User: My target is a bacterial protein with a uracil-DNA glycosylase-like domain, and my binder is a nanobody. Where does it sit?

Target: MVITRAELESYRGQTLPDLVGPGLRLLFVGINPGLRAVAVGAPFGGGSNRFYPALFRAGITRAPIVASRGLSAEDRSELQQRGVGITSLVARASARADELDDAELVEGAVLLAAYRDVAIAAGIAVYDPPR

Starting nanobody: QVQLVESGGGLVQAGGSLRLSCAASGFTSPILVTAWYRQAPGKEREWVAAIFPGIGLTKYADSVKGRFTISRDNAKNTVYLQMNSLKPEDTAVYYCYVLSRRQYWGQGTQVTVSA

Co-folded model of the target and the binder:
Amino acid sequence: MVITRAELESYRGQTLPDLVGPGLRLLFVGINPGLRAVAVGAPFGGGSNRFYPALFRAGITRAPIVASRGLSAEDRSELQQRGVGITSLVARASARADELDDAELVEGAVLLAAYRDVAIAAGIAVYDPPR
Amino acid sequence: QVQLVESGGGLVQAGGSLRLSCAASGFTSPILVTAWYRQAPGKEREWVAAIFPGIGLTKYADSVKGRFTISRDNAKNTVYLQMNSLKPEDTAVYYCYVLSRRQYWGQGTQVTVSA
Repeated sequence: MVITRAELESYRGQTLPDLVGPGLRLLFVGINPGLRAVAVGAPFGGGSNRFYPALFRAGITRAPIVASRGLSAEDRSELQQRGVGITSLVARASARADELDDAELVEGAVLLAAYRDVAIAAGIAVYDPPR
Repeated sequence: QVQLVESGGGLVQAGGSLRLSCAASGFTSPILVTAWYRQAPGKEREWVAAIFPGIGLTKYADSVKGRFTISRDNAKNTVYLQMNSLKPEDTAVYYCYVLSRRQYWGQGTQVTVSA
């Protein structure tokens, strides 16, 4: 899929739905989604394949998920069955974390830490995924 | 201004029930977590139950599973804790907690369970 820089910028500020299921054991919590993730409709669905290949190498998925065209129903079901969830604390998309001002970065970090504390108390493992 | 006001505490005999309410006002950002914590005299504050609205998840501490139910009424901006089959070890000050743009705590409501 070829998405121009102008098209990517049109997704700025748009949102990406969470991926969560009832048997959640492992939650990946980011500060906000990237523009490519929103454009393709998949968390971590940009040109980088670091996240989904890492899940495969860790034995979490049966095969590497290719999210560049969005997550299939089968992909979503597999992640949910394995207890994997993906959410963002801030719903609006940006290209890079350094496009957030210093105050937004501090607020996001404090928010993520507070969220993690409650999730850990509730028995949910929480990780910061790559962008 | 954000405010959280707990109510519904009181004195109850073991085996009884109480319903705690947490009325929330002044929130302008999405709520990421709602939870109840409690603190018994001389002990650390401990987590009791939580709702993670964005992911639709509800969790309970093992000590209260099957006896307590956390719920929300979004129309009233109110979080509830239904406490059934109360035991003396449930005696504590119960605090409402909300994570939105930052952490917010209520003032607490006393629950006392007599033997």

Expert: It covers a mostly hydrophobic helical surface that includes target Leu111, Ala114, Tyr115, Val118 and Ala122. None of these binders has been made or assayed; structures and outcomes alike are predictions. Numbering is sequential along each chain, rather than by an antibody scheme. Each trial is compared with the reference, the best design so far.

User: Is binding better after G54V/L57V/Y97R, or not?

Expert: No, it's predicted to be worse, so the start remains the reference. Binder Arg97 in CDR3 keeps tyrosine's contact with target Val118 and adds a salt bridge to target Asp117. But in CDR2, Val54 only grazes target Asp18, as glycine does, and the shorter Val57 loosens against target Leu24 and Ile124. Binder Leu99 also loses target Leu111. The lost packing may outweigh the bridge.

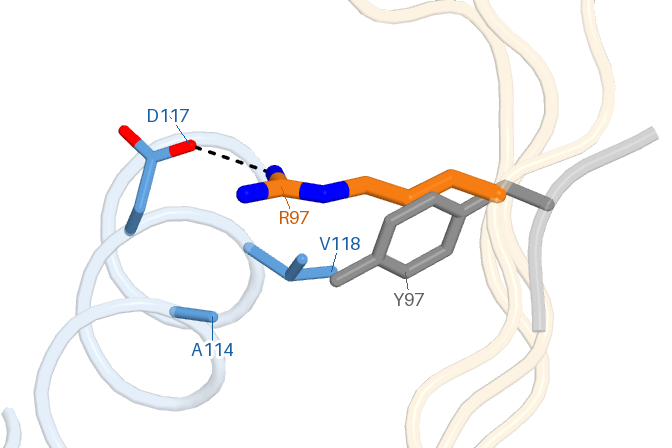
Y97R beside target Ala114, Asp117 and Val118, with the old side chain gray, the new one orange and target residues blue. The close-ups each come from a single predicted structure, whose polar contacts are dashed; some don't hold up in repeat predictions, and the text doesn't count them.

User: Evaluate I55W: better binder, worse binder, or equivalent?

Expert: A far worse binder, by prediction. Ile55 in CDR2 rests against target Val20, whereas the tryptophan variant has no reliable placement. The large ring may be hard to accommodate.

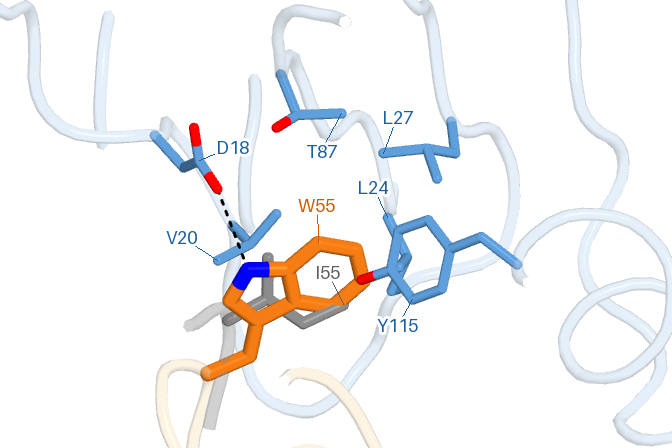
I55W near target Asp18, Val20 and Tyr115.

User: Say we engineer S29Y into the binder. Gain, loss, or no real change?

Expert: No real predicted change, and the reference stays. Neither residue at this CDR1 position steadily touches the target, and binder Leu57 loses target Leu24 at little apparent cost.

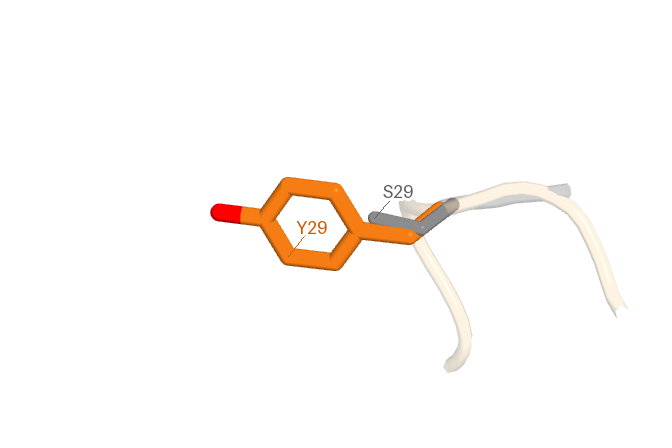
S29Y, with no target residue near enough to draw.

User: Does L99N improve binding, or not?

Expert: No, predicted binding is far worse. Leu99 in CDR3 nestles against target Leu111, Ala114 and Tyr115; with asparagine, no dependable pose emerges. A polar amide probably suits this greasy patch poorly.

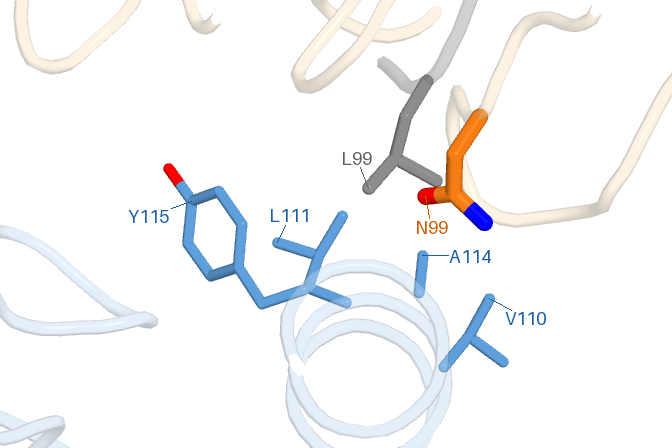
L99N among target Val110, Leu111, Ala114 and Tyr115.

User: Evaluate V33I/G54R/R101N: better, worse, or equivalent?

Expert: A better binder in the predictions, and the new reference. Where glycine only brushes target Asp18, binder Arg54 forms a salt bridge, also hydrogen bonding to target Ser88 and leaning on Ala91. Binder Ile33 keeps valine's contacts with target Tyr115 and Val118. Binder Asn101 gives up arginine's bridge to target Glu107 and just grazes Leu111, while binder Leu57 loses target Leu24. Arg54 looks influential, but this trial cannot separate the substitutions.

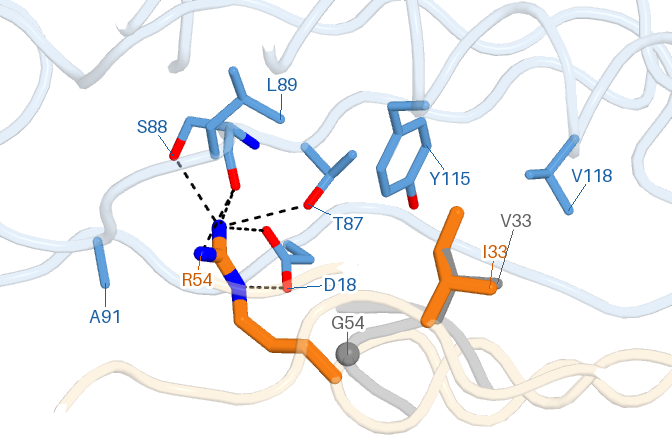
G54R and V33I with target Asp18, Ser88, Ala91, Tyr115 and Val118.

User: Say we now add Y97R alone. Gain, loss, or no real change?

Expert: A predicted gain, which is carried forward. Binder Arg97 retains the packing against target Val118 and pairs with target Asp117, a charge match tyrosine cannot offer. That seems to outweigh binder Phe52 losing target Val118 and binder Arg54 losing some contact with target Ser88 and Ala91. The first trial's loss therefore probably reflects its other substitutions or its different background.

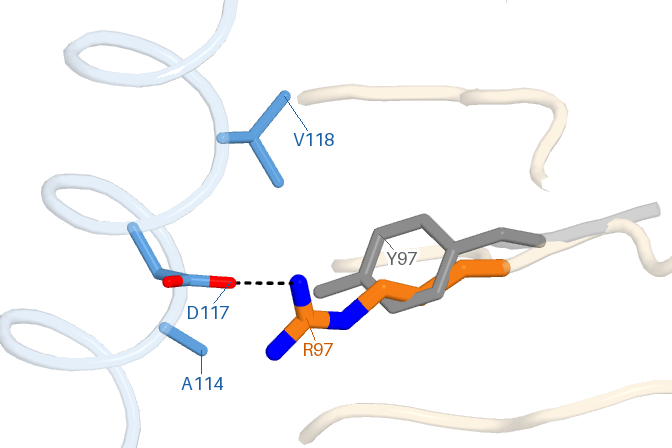
Y97R beside target Ala114, Asp117 and Val118.

User: Is binding better after S29A/I33L/N101G?

Expert: No, it's computed to be far worse, and the contacts don't explain why. Binder position 29 still has no steady partner, binder Leu33 meets target Tyr115 and Val118 as isoleucine does, and binder Gly101, like asparagine, only skims the target.

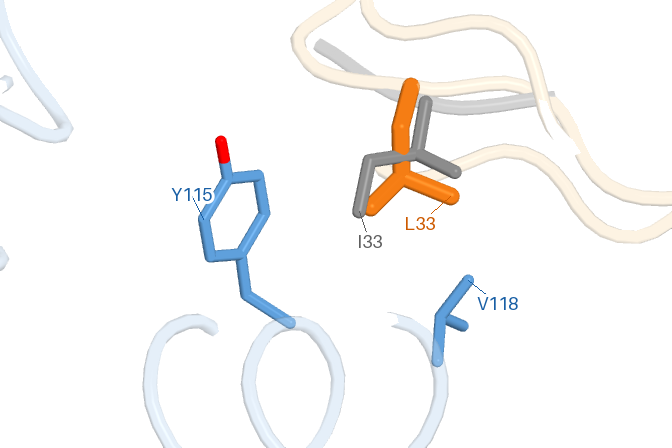
I33L against target Tyr115 and Val118.

User: Evaluate R54G: better binder, worse, or equivalent?

Expert: A much worse binder, as modelled. Binder Arg54 bridges to target Asp18 and hydrogen bonds to target Thr87 and the Ser88 backbone; glycine holds none of these. This isolated reversal supports the arginine's importance, probably through its reach and charge.

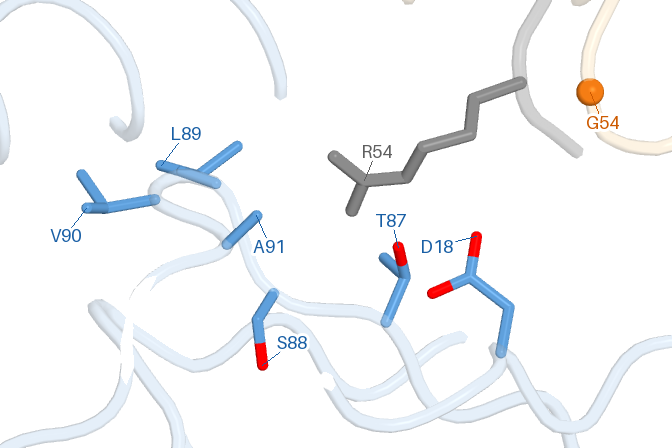
R54G near target Asp18, Thr87 and Ser88.

User: Suppose we introduce L99F. Gain, loss, or no real change?

Expert: A large predicted loss. Binder Leu99 lies against target Ala114 and Tyr115 in the reference, but the phenylalanine variant cannot be placed with confidence. Since asparagine also fares badly, this spot seems to need leucine's size and shape as well as its hydrophobicity.

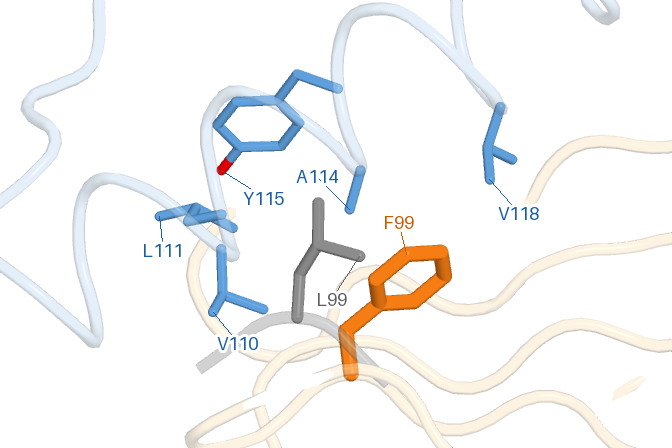
L99F among target Leu111, Ala114, Tyr115 and Val118.

User: Is binding better with R97H, or not?

Expert: No, it's expected to be worse. Binder His97 loses the bridge to target Asp117 and scarcely reaches target Val118. Shorter and mostly uncharged, histidine probably fills neither of arginine's roles.

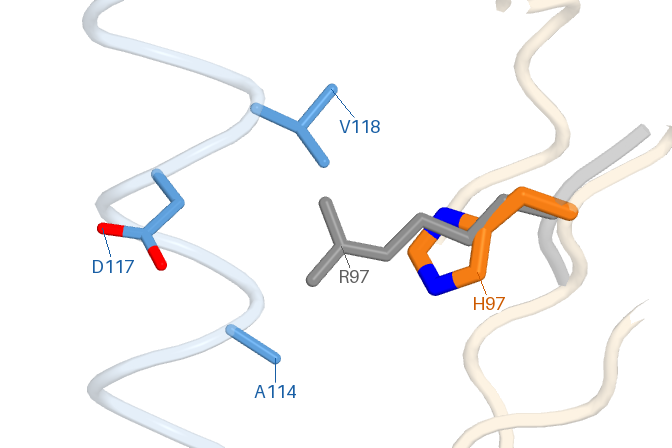
R97H beside target Ala114, Asp117 and Val118.

User: How does N101Y rate: better, worse, or equivalent?

Expert: A better binder, by prediction, and it becomes the reference. Asn101 in CDR3 hardly meets target Leu111, whereas tyrosine lies along the target loop at Ala103, Glu104 and Val106, with a hydrogen bond between its backbone and that of Val106. Binder Arg54 also regains a hydrogen bond to target Ser88. The broad ring may settle the two loops close enough for their backbones to pair.

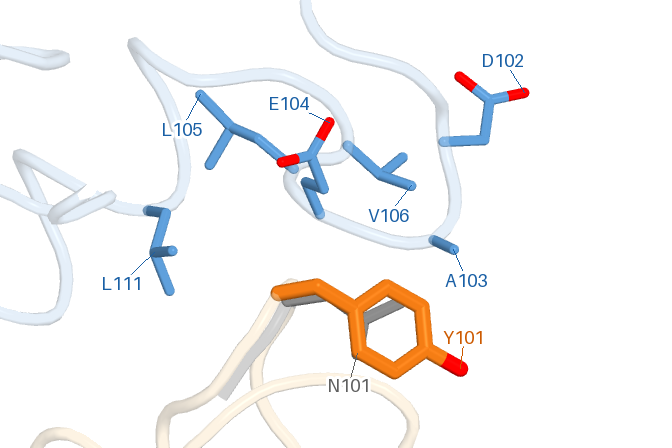
N101Y alongside target Ala103, Glu104, Val106 and Leu111.

User: Say we build in L32I/I33V/I55W. Gain, loss, or no real change?

Expert: A large computed loss. Binder Ile32 trades target Leu89 for Leu111 while keeping Tyr115, and binder Val33 keeps isoleucine's partners. Binder Trp55 hydrogen bonds to target Asp18 and exchanges packing against Thr87 for Tyr115. Meanwhile, binder Arg54 loses its hydrogen bonds to target Thr87 and Ser88. That disruption may matter, though no single substitution can be blamed.

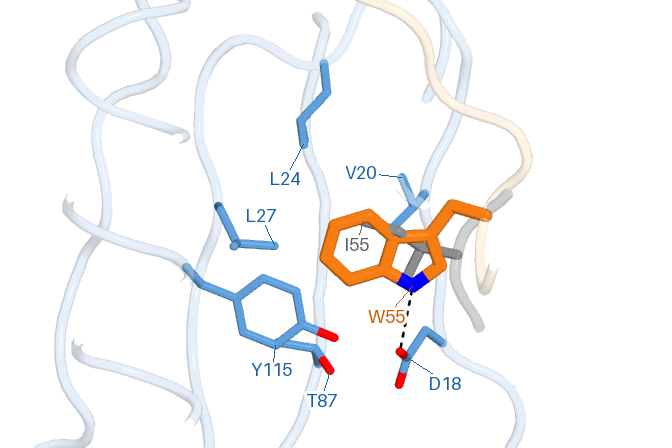
I55W near target Asp18, Val20, Thr87 and Tyr115.

User: Is binding better after R97Y?

Expert: No, the prediction is far worse. Binder Tyr97 still touches target Val118 but cannot form the salt bridge to target Asp117. Binder Tyr101 also loses target Ala103, Glu104 and its backbone bond to Val106, suggesting that arginine helps position the rest of CDR3.

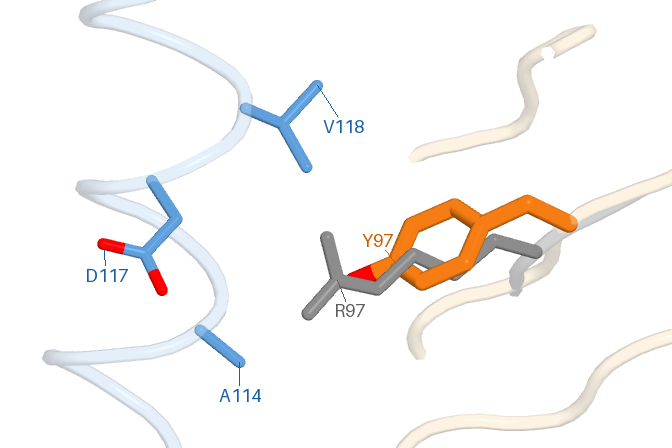
R97Y beside target Ala114, Asp117 and Val118.

User: Evaluate S29Y/I55W/Y101R: better, worse, or equivalent?

Expert: A far worse binder, as modelled. Binder Ser29, which now hydrogen bonds to the target's Ala103 backbone, gives way to a tyrosine that bonds to target Glu107 and touches Leu111. Binder Arg101 bridges to target Glu107 but forfeits tyrosine's loop contacts. Binder Trp55 adds contacts, including target Leu27 and Tyr115, while binder Arg54 loses its bonds to target Thr87 and the Ser88 backbone. Each substitution's share is unresolved.

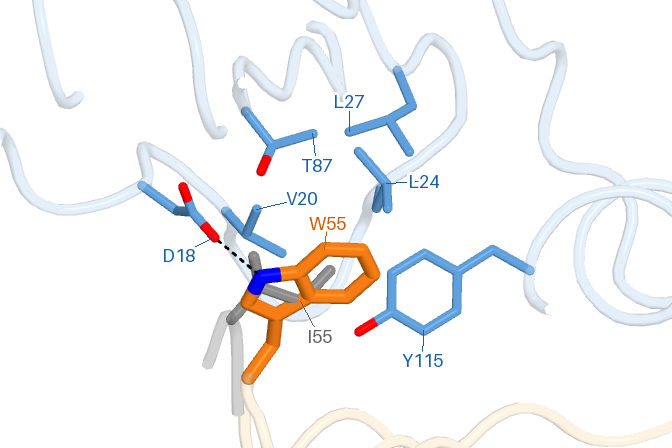
I55W among target Asp18, Val20, Leu27, Thr87 and Tyr115.

User: Say we put I55W alone into this reference. Gain, loss, or no real change?

Expert: A large predicted loss. Tryptophan keeps isoleucine's contacts with target Asp18, Val20 and Thr87, adds Leu27 and Tyr115, and hydrogen bonds to Asp18. Binder Leu57 even gains target Pro22 and Leu24. However, binder Arg54 loses its bonds to target Ser88, and binder Leu32 loses target Leu89. The bulky ring seems to win contacts by displacing more valuable ones.

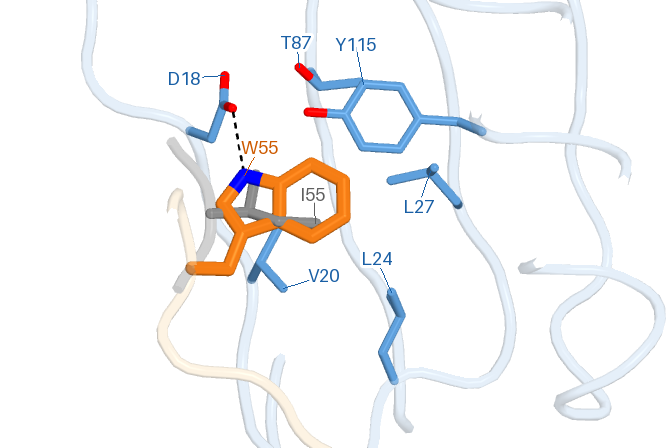
I55W with target Asp18, Val20, Leu24, Leu27, Thr87 and Tyr115.

User: Is binding better after S29E/F52M/I55Y, or not?

Expert: No, it's predicted to be far worse, with no trustworthy pose. In the reference, binder Ser29 bonds to the target's Ala103 backbone, binder Phe52 rests on target Tyr115 and Ala119, and binder Ile55 fits against target Asp18, Val20 and Thr87. Another large ring at 55 could crowd the site, but the other substitutions may also contribute.

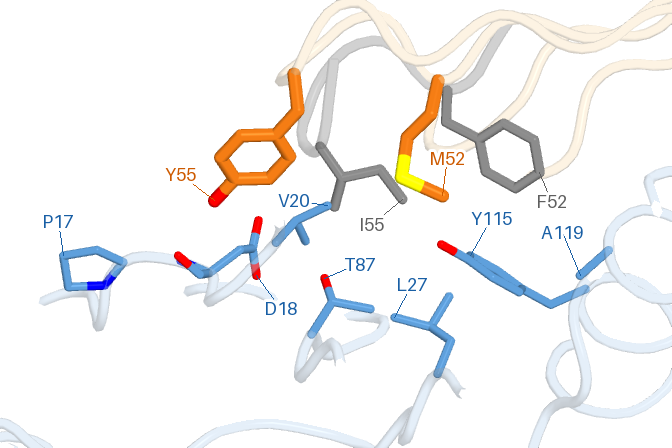
I55Y and F52M laid onto the reference's pose, near target Asp18, Val20, Thr87, Tyr115 and Ala119.

User: Which design is best overall?

Expert: The one carrying V33I/G54R/Y97R/R101Y. It is predicted to bind far better than the start, with a confidently modelled interface.

Final nanobody: QVQLVESGGGLVQAGGSLRLSCAASGFTSPILITAWYRQAPGKEREWVAAIFPRIGLTKYADSVKGRFTISRDNAKNTVYLQMNSLKPEDTAVYYCRVLSYRQYWGQGTQVTVSA

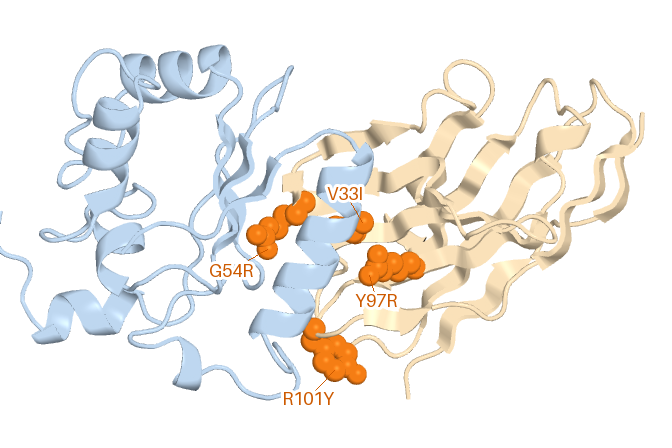
The whole final complex, with the target pale blue, the binder pale orange and side chains that differ from the start as orange spheres.

User: What does this target want from a binder?

Expert: The predictions favor a closely fitted hydrophobic center. Binder Leu32, Ile33, Phe52 and Leu99 gather around target Tyr115, while binder Trp47 and Lys59 cover the area around target Ala122.

Around that center, they favor long, positive side chains: binder Arg54 for target Asp18, Thr87 and Ser88, and binder Arg97 for target Asp117. They also favor tyrosine at binder position 101, along the target loop from Ala103 to Val106, and a compact isoleucine at binder position 55.

They argue against replacing either arginine, putting tryptophan at 55, or making 99 polar or aromatic. Extra contacts appear to be a poor bargain when they disturb the hydrogen bonds and packing of neighboring residues.